# Mutational analysis of a minibinder against a bdelloid gag domain protein

The target was a retrotransposon gag domain-containing protein from Bdelloidea, possibly a single domain of it: MQEMEMNSMEIRQLHLSRKEVMKKISELSGESNETDIDEWLFGLNNLFSLMKLKDETKILEIMSKLTGPALRWYQENLRSFINWNDAEKALRDRFKEFRSD

The starting design was a 91-residue minibinder: MKKRLKTFLHNFKLQLEFIELMQKGVEEMGASDEAKELVKKIVEMAEEAIKKIEEKLKSGDEDEFRKAIKEGKKEMKKILKIADELYEALQ

Predicted starting complex, target first:
């Protein structure tokens, strides 16, 4: 048994646990009456903070939560996002039309 | 407001789920009593906040839904601040 892999196994297990939580985040499809973009981003940002994710990881991870037109739009604009703030602002601007009330 | 509160509640529960994973990690690594108390505190804070949100969701009152989100955001910000203290204690 290689004992040096023990820390690697713990890191892998934490990563898998993060992925399980990320799977449960609601998807953003771009339909007008499903999700308030501000509340969706607030919840996502809280998880990112707890998980201590880097900006590059945040920008890529969010694509798993986008579907249909929202995903296509995000992918088309991906090169313009230098950091998470850029992506977050773009998402707010694009989906601000969605109102919960 | 009901859909907005349901989304907020769902996300809050996911945040607690991850905090519970943090608690398991703190226990398994044999962290300090300070770290164990900090993670225990944020678990309890998140559980109480969720309970309050669920109560307000059952009310059916739009004003109560709005208050639940406002109060929940305030509470989550406190939890995140304590989580930062936890990470410092683990270093």
């Amino acid at each position: 048994m290689q004992e040096m892999e023990m820390n690697s196994m713990e890191i892998r297990q934490l990563h898998l646990s993060r992925k399980e939580v990320m799977k449960k985040i609601s998807e953003l499809s771009g339909e007008s009456n499903e999700t308030d973009i501000d509340e969706w981003l607030f919840g996502l940002n809280n998880l990112f903070s707890l998980m201590k994710l880097k900006d590059e990881t945040k920008i890529l991870e969010i694509m798993s939560k986008l579907t249909g037109p929202a995903l296509r739009w995000y992918q088309e604009n991906l090169r313009s996002f230098i950091n998470w703030n850029d992506a977050e602002k773009a998402l707010r601007d694009r989906f601000k039309e969605f109102r919960s009330d | 407001m009901k859909k907005r509160l349901k989304t907020f509640l769902h996300n809050f529960k996911l945040q607690l789920e991850f905090i519970e994973l943090m608690q398991k990690g703190v226990e398994e690594m044999g962290a300090s009593d300070e770290a164990k108390e900090l993670v225990k505190k944020i678990v309890e804070m998140a559980e109480e906040a969720i309970k309050k949100i669920e109560e307000k969701l059952k009310s059916g009152d739009e004003d109560e839904f709005r208050k639940a989100i406002k109060e929940g955001k305030k509470e989550m910000k406190k939890i995140l601040k304590i989580a930062d203290e936890l990470y410092e204690a683990l270093q």

The site was largely helical. Target V21, I25, L47, L50 and M51 formed a nonpolar surface, bordered by R18, K24, N46 and K52, while acidic D36 and E39 lay toward one end, near F42. The binder engaged this site with its first and third helices.

Every structure and binding effect described here was computed rather than measured. Mutations were made in the binder, and each design was built on and compared with the reference, the best design up to that point.

## I19A

I19A rendered the binder far less potent in the prediction. Binder I19 had rested against target L50, whereas alanine made no lasting contact, and binder Q15 lost its hydrogen bond to the backbone of target G43. A methyl group was probably too short to cover the leucine.

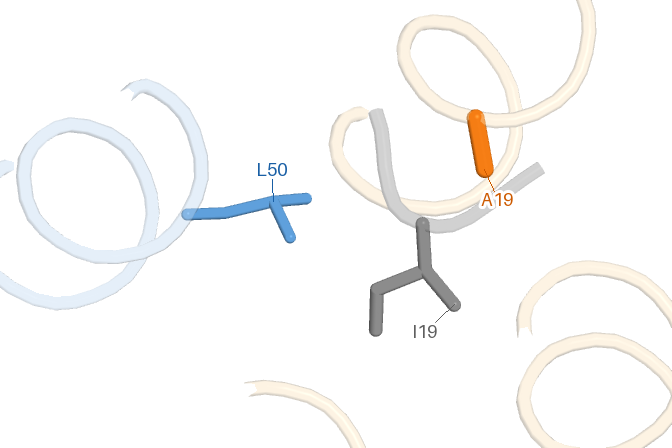
I19A near target L50, with the old side chain in gray, the new one in orange and target residues in blue. These views use one predicted model apiece and draw its polar contacts as dashes; the description keeps to bonds found in a majority of the models.

## N11Y/L14M

In the N11Y/L14M variant, predicted recognition was much poorer than in the reference. Binder N11 had touched target G43; tyrosine also reached I25, E39 and W40 and hydrogen-bonded to S26. Methionine kept the leucine's contacts with target K24 and I25, but binder H10 lost its bond to the K24 backbone. The bulky ring may have displaced its neighbours, although neither mutation was isolated.

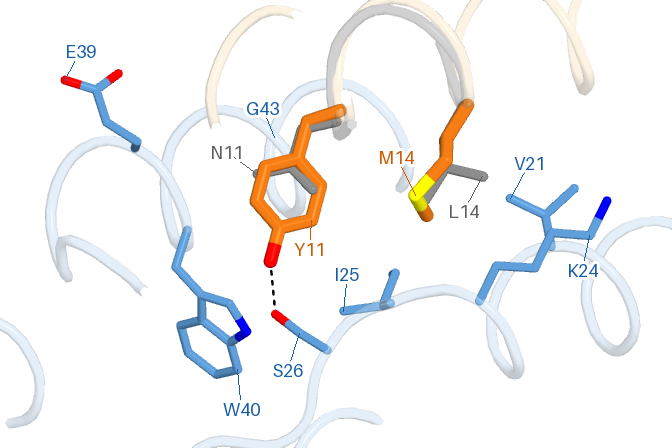
N11Y/L14M with target K24, I25, S26, E39, W40 and G43.

## L14P

The computed consequence of L14P was strengthened binding, and this design became the reference. Proline, like leucine, lay against target K24 and I25. Nearby, binder N11 left target G43 to contact I25 and hydrogen-bond with S26, while binder Q15 lost its contacts with G43 and L50. Proline usually disrupts helices, but here its compact ring may have let the first helix settle differently against the target.

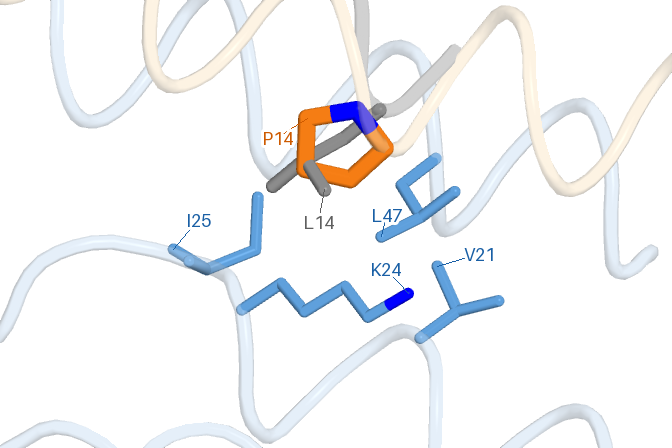
L14P with target V21, K24, I25 and L47.

## H10F/N11I/P14L

H10F/N11I/P14L merited attention because it severely impaired predicted binding. Phenylalanine only grazed the target, losing the histidine's hydrogen bond to the K24 backbone. Isoleucine traded the asparagine's bonds to target S26 for contact with G43, and leucine still met K24 and I25. Reverting the proline presumably contributed, as may the loss of polar side chains.

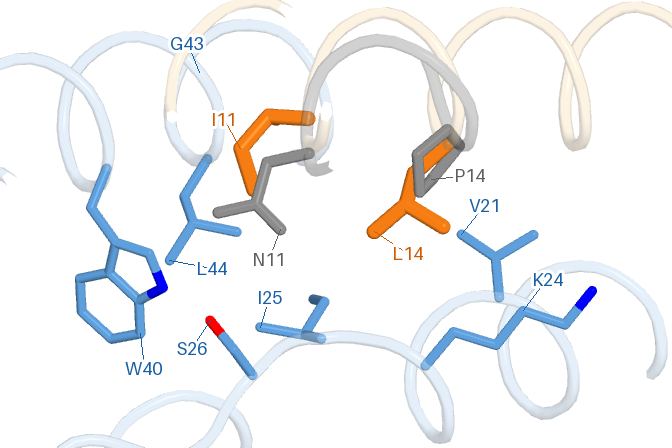
P14L and N11I with target K24, I25, S26 and G43.

## L80F

L80F was predicted to make the binder much less potent. In the third helix, binder L80 had lain against target N46 and L50. Phenylalanine kept both and added S49, but binder M76 lost target N46 and binder E17 lost V21. The rigid ring may have propped the surfaces apart.

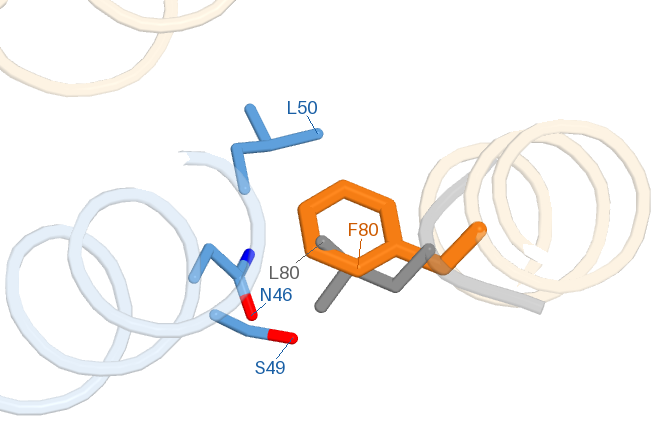
L80F with target N46, S49 and L50.

## F8K

In the F8K variant, modelled recognition was about equal to that of the reference, which was retained. Binder position 8 exchanged nonpolar contact with target F42 for a salt bridge to E39. Binder F12 took over at F42, while binder R4 lost its own bridge to E39, so gains and losses plausibly cancelled.

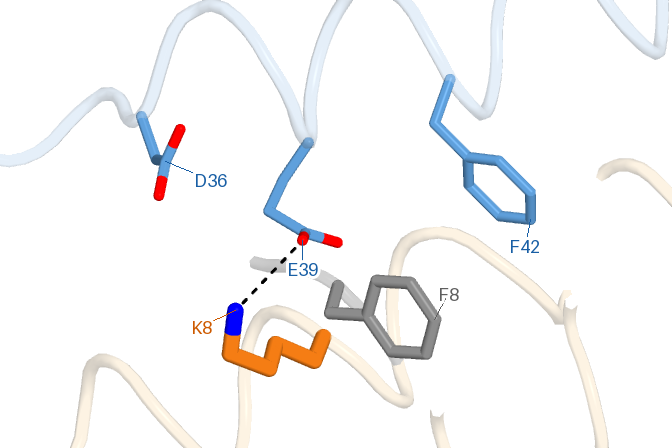
F8K with target D36, E39 and F42.

## F18I/I69L/Y87W

The expected consequence of F18I/I69L/Y87W was greatly weakened binding. Isoleucine at binder position 18 still met target V21, L50 and M51, and L69 firmed up a marginal contact with target E39. Tryptophan, like tyrosine, bonded to the target's L50 backbone and lay against K52. Although binder E17 lost target V21, these largely conserved contacts did not explain the decline.

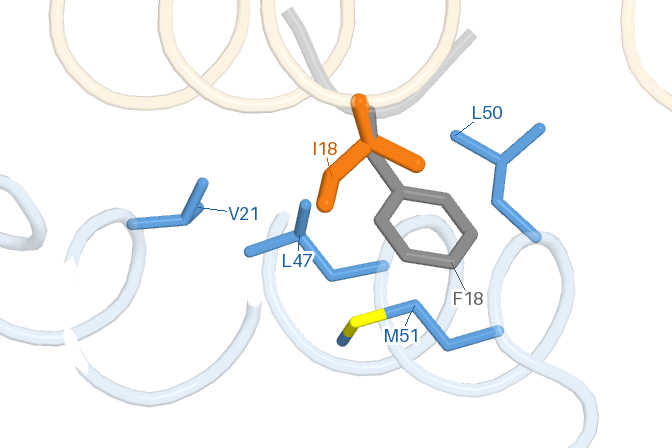
F18I with target V21, L47, L50 and M51.

## I19S

I19S was of interest because it sharply impaired computed binding. Serine scarcely reached target L50, which binder M22 now contacted, and binder Q15 lost a hydrogen bond to target N46. As with alanine, a small side chain seemed a poor substitute for isoleucine against this nonpolar surface.

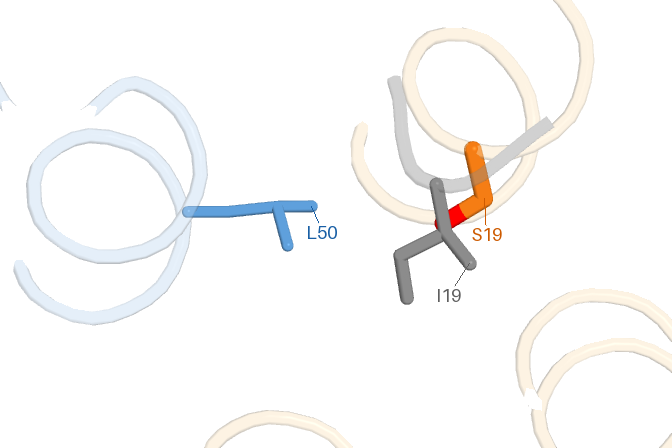
I19S near target L50.

## H10F/K58E

H10F/K58E left the binder neither clearly more nor less potent in the prediction, and was not kept. Phenylalanine preserved the contact with target S26 but could not hydrogen-bond to the K24 backbone. Binder position 58, in the second helix, lay outside the interface with either charge. The histidine's bond therefore appeared dispensable.

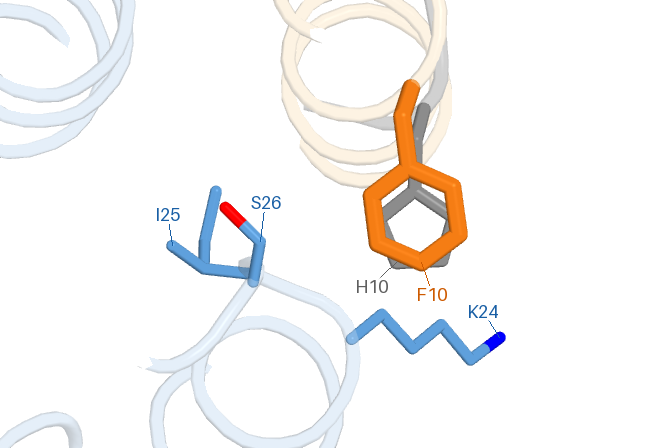
H10F with target K24, I25 and S26.

## I19Y

In the I19Y variant, predicted recognition fell far below that of the reference. Tyrosine still touched target L50, but binder R4, F8 and Q15 lost interactions with target E39, F42 and N46, respectively. Alongside alanine and serine, this suggested that position 19 needed a close fit, which a large ring provided no better than a small side chain.

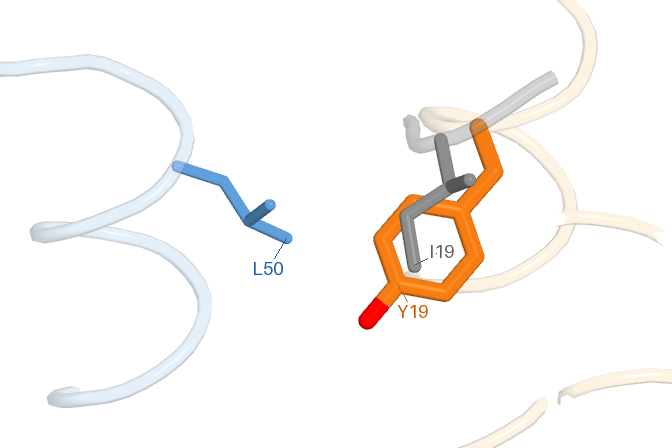
I19Y near target L50.

## H10F/N11V

The modelled consequence of H10F/N11V was much weaker binding. Phenylalanine lost the bond to target K24 and only brushed S26. Valine touched target G43 but gave up the asparagine's contact with I25 and hydrogen bonds to S26. Because H10F had been tolerated alongside K58E, N11V was the likelier cause, pointing to a preference for a small polar residue.

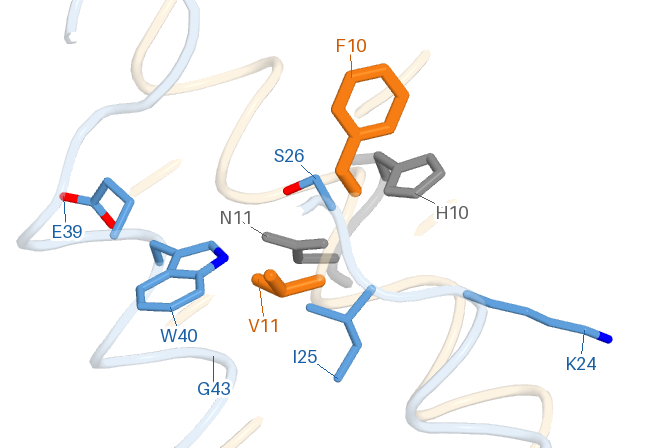
N11V and H10F with target K24, I25, S26 and G43.

## N11I/P14L/F18I

N11I/P14L/F18I deserved a look because it greatly impaired predicted binding. All three new side chains reached target L47, and L14 of the binder also gained target V21. However, isoleucine at position 11 could not bond to target S26, and binder Q15 lost N46. Broader nonpolar contact apparently did not compensate, though the individual effects remained unresolved.

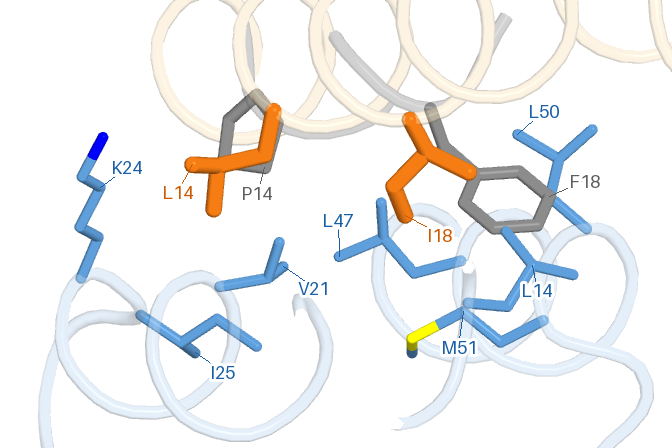
F18I and P14L with target V21, K24, I25, L47, L50 and M51.

## R4K/F8H

R4K/F8H rendered the binder more potent in the prediction, and both mutations joined L14P in the reference. Arginine had formed salt bridges with target D36 and E39; lysine paired with D36 and D38. Histidine kept the phenylalanine's contact with target F42 and added a hydrogen bond to E39, while binder T7 gained D36, E39 and W40. A polar ring plausibly suited this mixed acidic and aromatic patch, but the credit belonged to the pair.

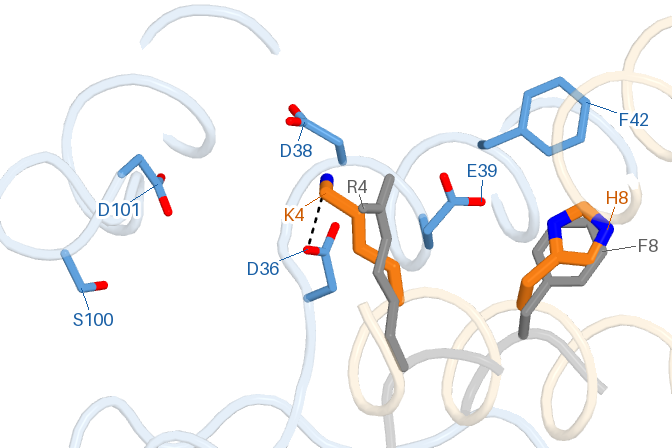
R4K/F8H with target D36, D38, E39 and F42.

## H10F/G25E/E28L

In the H10F/G25E/E28L variant, computed recognition was poorer than in the reference. Phenylalanine lost the histidine's contacts with target K24 and S26. Binder positions 25 and 28 had been free of the target; now E25 touched target L14 and formed a salt bridge with R18, and L28 grazed target E10. The binder shifted, and its K4 and T7 lost bonds to target D36, perhaps outweighing the new bridge.

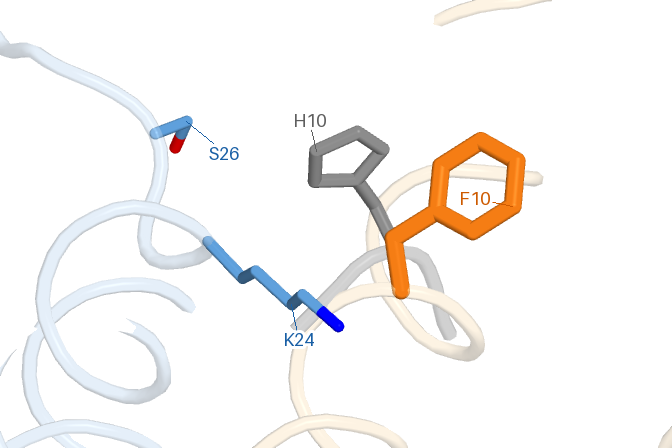
H10F with target K24 and S26.

## G25E/L80K

The predicted consequence of G25E/L80K was a large loss of binding. Binder E25 only skimmed target E10 and Q13. Leucine at position 80 had covered target N46, S49 and L50, whereas lysine made faint contact with N46 and S49 alone. Binder K4 and T7 again lost their bonds to target D36. Either mutation could have been responsible.

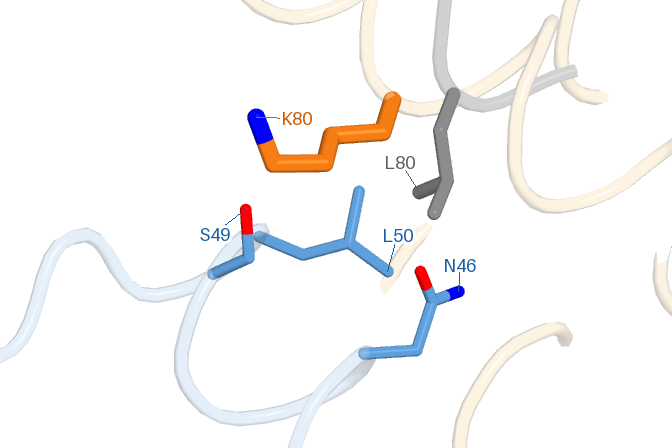
L80K with target N46, S49 and L50.

## L21I

L21I was informative because it barely moved modelled binding, leaving the reference unchanged. Leucine had only grazed target S17 and V21, and isoleucine sat more firmly against S17. This peripheral position seemed indifferent to the choice of isomer.

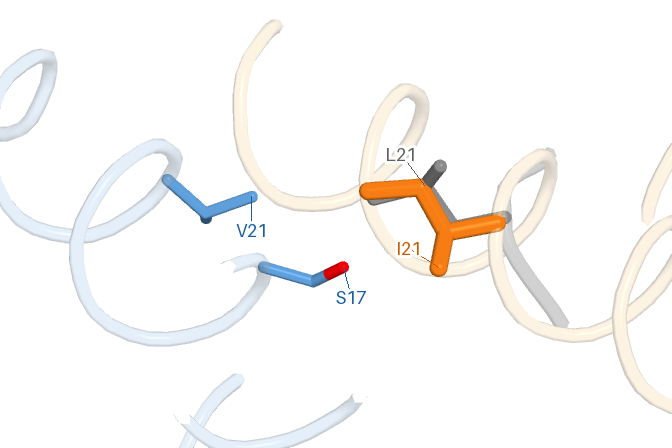
L21I with target S17 and V21.

## L80R

L80R was expected to render the binder far less potent. Arginine hydrogen-bonded to target N46 and touched S49, but lost the leucine's contact with L50. The binder shifted, and its K4 and T7 lost their bonds to target D36. The large guanidinium group may have been hard to accommodate in this background.

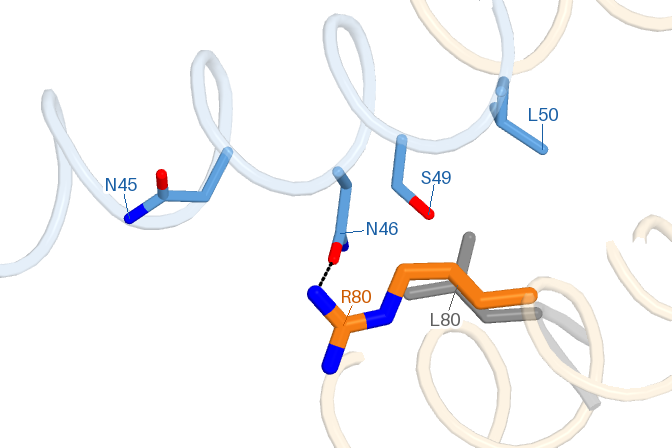
L80R with target N45, N46, S49 and L50.

## F18H/L80E/L90V

In the F18H/L80E/L90V variant, predicted recognition was far poorer than in the reference. No reliable binding arrangement emerged, so new contacts could not be assigned. Binder F18 had covered target V21, L47, L50 and M51, and L80 had also met L50, while L90 lay outside the interface. Making both contacting residues polar, one of them acidic, probably undermined the nonpolar core.

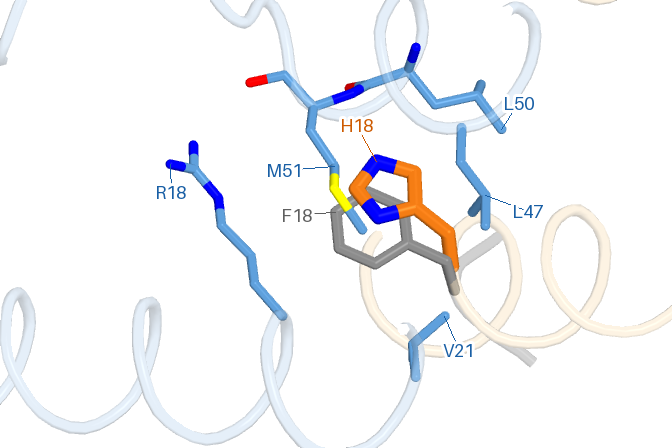
F18H with target R18, V21, L47, L50 and M51, the variant being overlaid on the earlier design's pose.

## Q15A/F18M/L80K

The computed consequence of Q15A/F18M/L80K was strengthened binding, and all three mutations were kept. Glutamine had contacted target G43, N46 and L47 and hydrogen-bonded to N46; alanine made only slight contacts. Methionine retained the phenylalanine's nonpolar partners and added target R18. Lysine gave up target L50 but supplied a hydrogen bond to N46.

Since L80K had fared poorly alongside G25E, context evidently mattered. Shortening binder Q15 may have freed target N46 for the lysine, with flexible methionine adjusting to the core, but no design separated these effects.

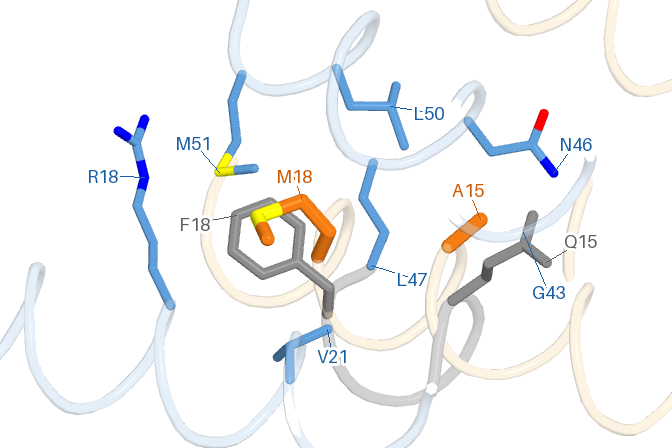
F18M and Q15A with target R18, V21, G43, N46, L47, L50 and M51.

## The resulting design

The best design carried R4K/F8H/L14P/Q15A/F18M/L80K and was predicted to bind far better than the starting design, through a confidently modelled interface.

Its sequence was: MKKKLKTHLHNFKPALEMIELMQKGVEEMGASDEAKELVKKIVEMAEEAIKKIEEKLKSGDEDEFRKAIKEGKKEMKKIKKIADELYEALQ

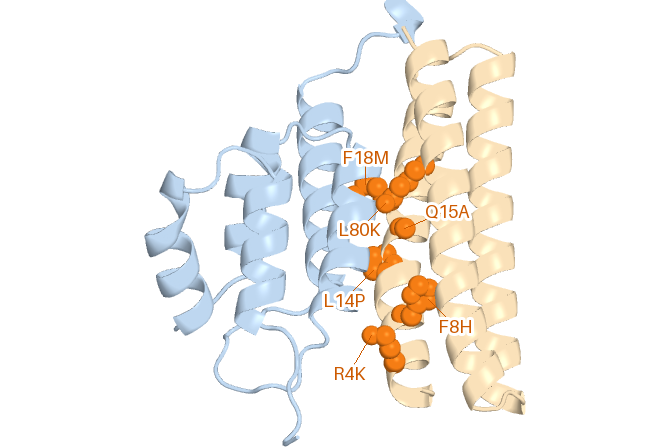
The whole complex, with the target in pale blue, the binder in pale orange and the side chains that differ from the start as orange spheres.

## What the target favored

The predictions favored a well-fitted nonpolar core in the first helix: proline at binder position 14 against target K24, I25 and L47, methionine or phenylalanine at 18 over V21, L47, L50 and M51, and isoleucine at 19 against L50. Alanine, serine and tyrosine at 19 were each strongly disfavored. So was every design that replaced binder N11 with a nonpolar or aromatic residue, although those always carried other mutations.

At the target's acidic end, the models favored basic and hydrogen-bonding side chains, with binder K4 and H8 together engaging D36, E39 and F42. In the third helix, binder K73 paired with target E39, D84 with K52, and Y87 bonded to the L50 backbone, though none was tested alone. Position 80 favored leucine, or lysine when accompanied by A15 and M18; phenylalanine and arginine were best avoided in the backgrounds tested. Positions 10 and 21 tolerated some change. Extra bulk or broader contact did not by itself improve predicted binding, which appeared to depend on neighbouring side chains fitting together.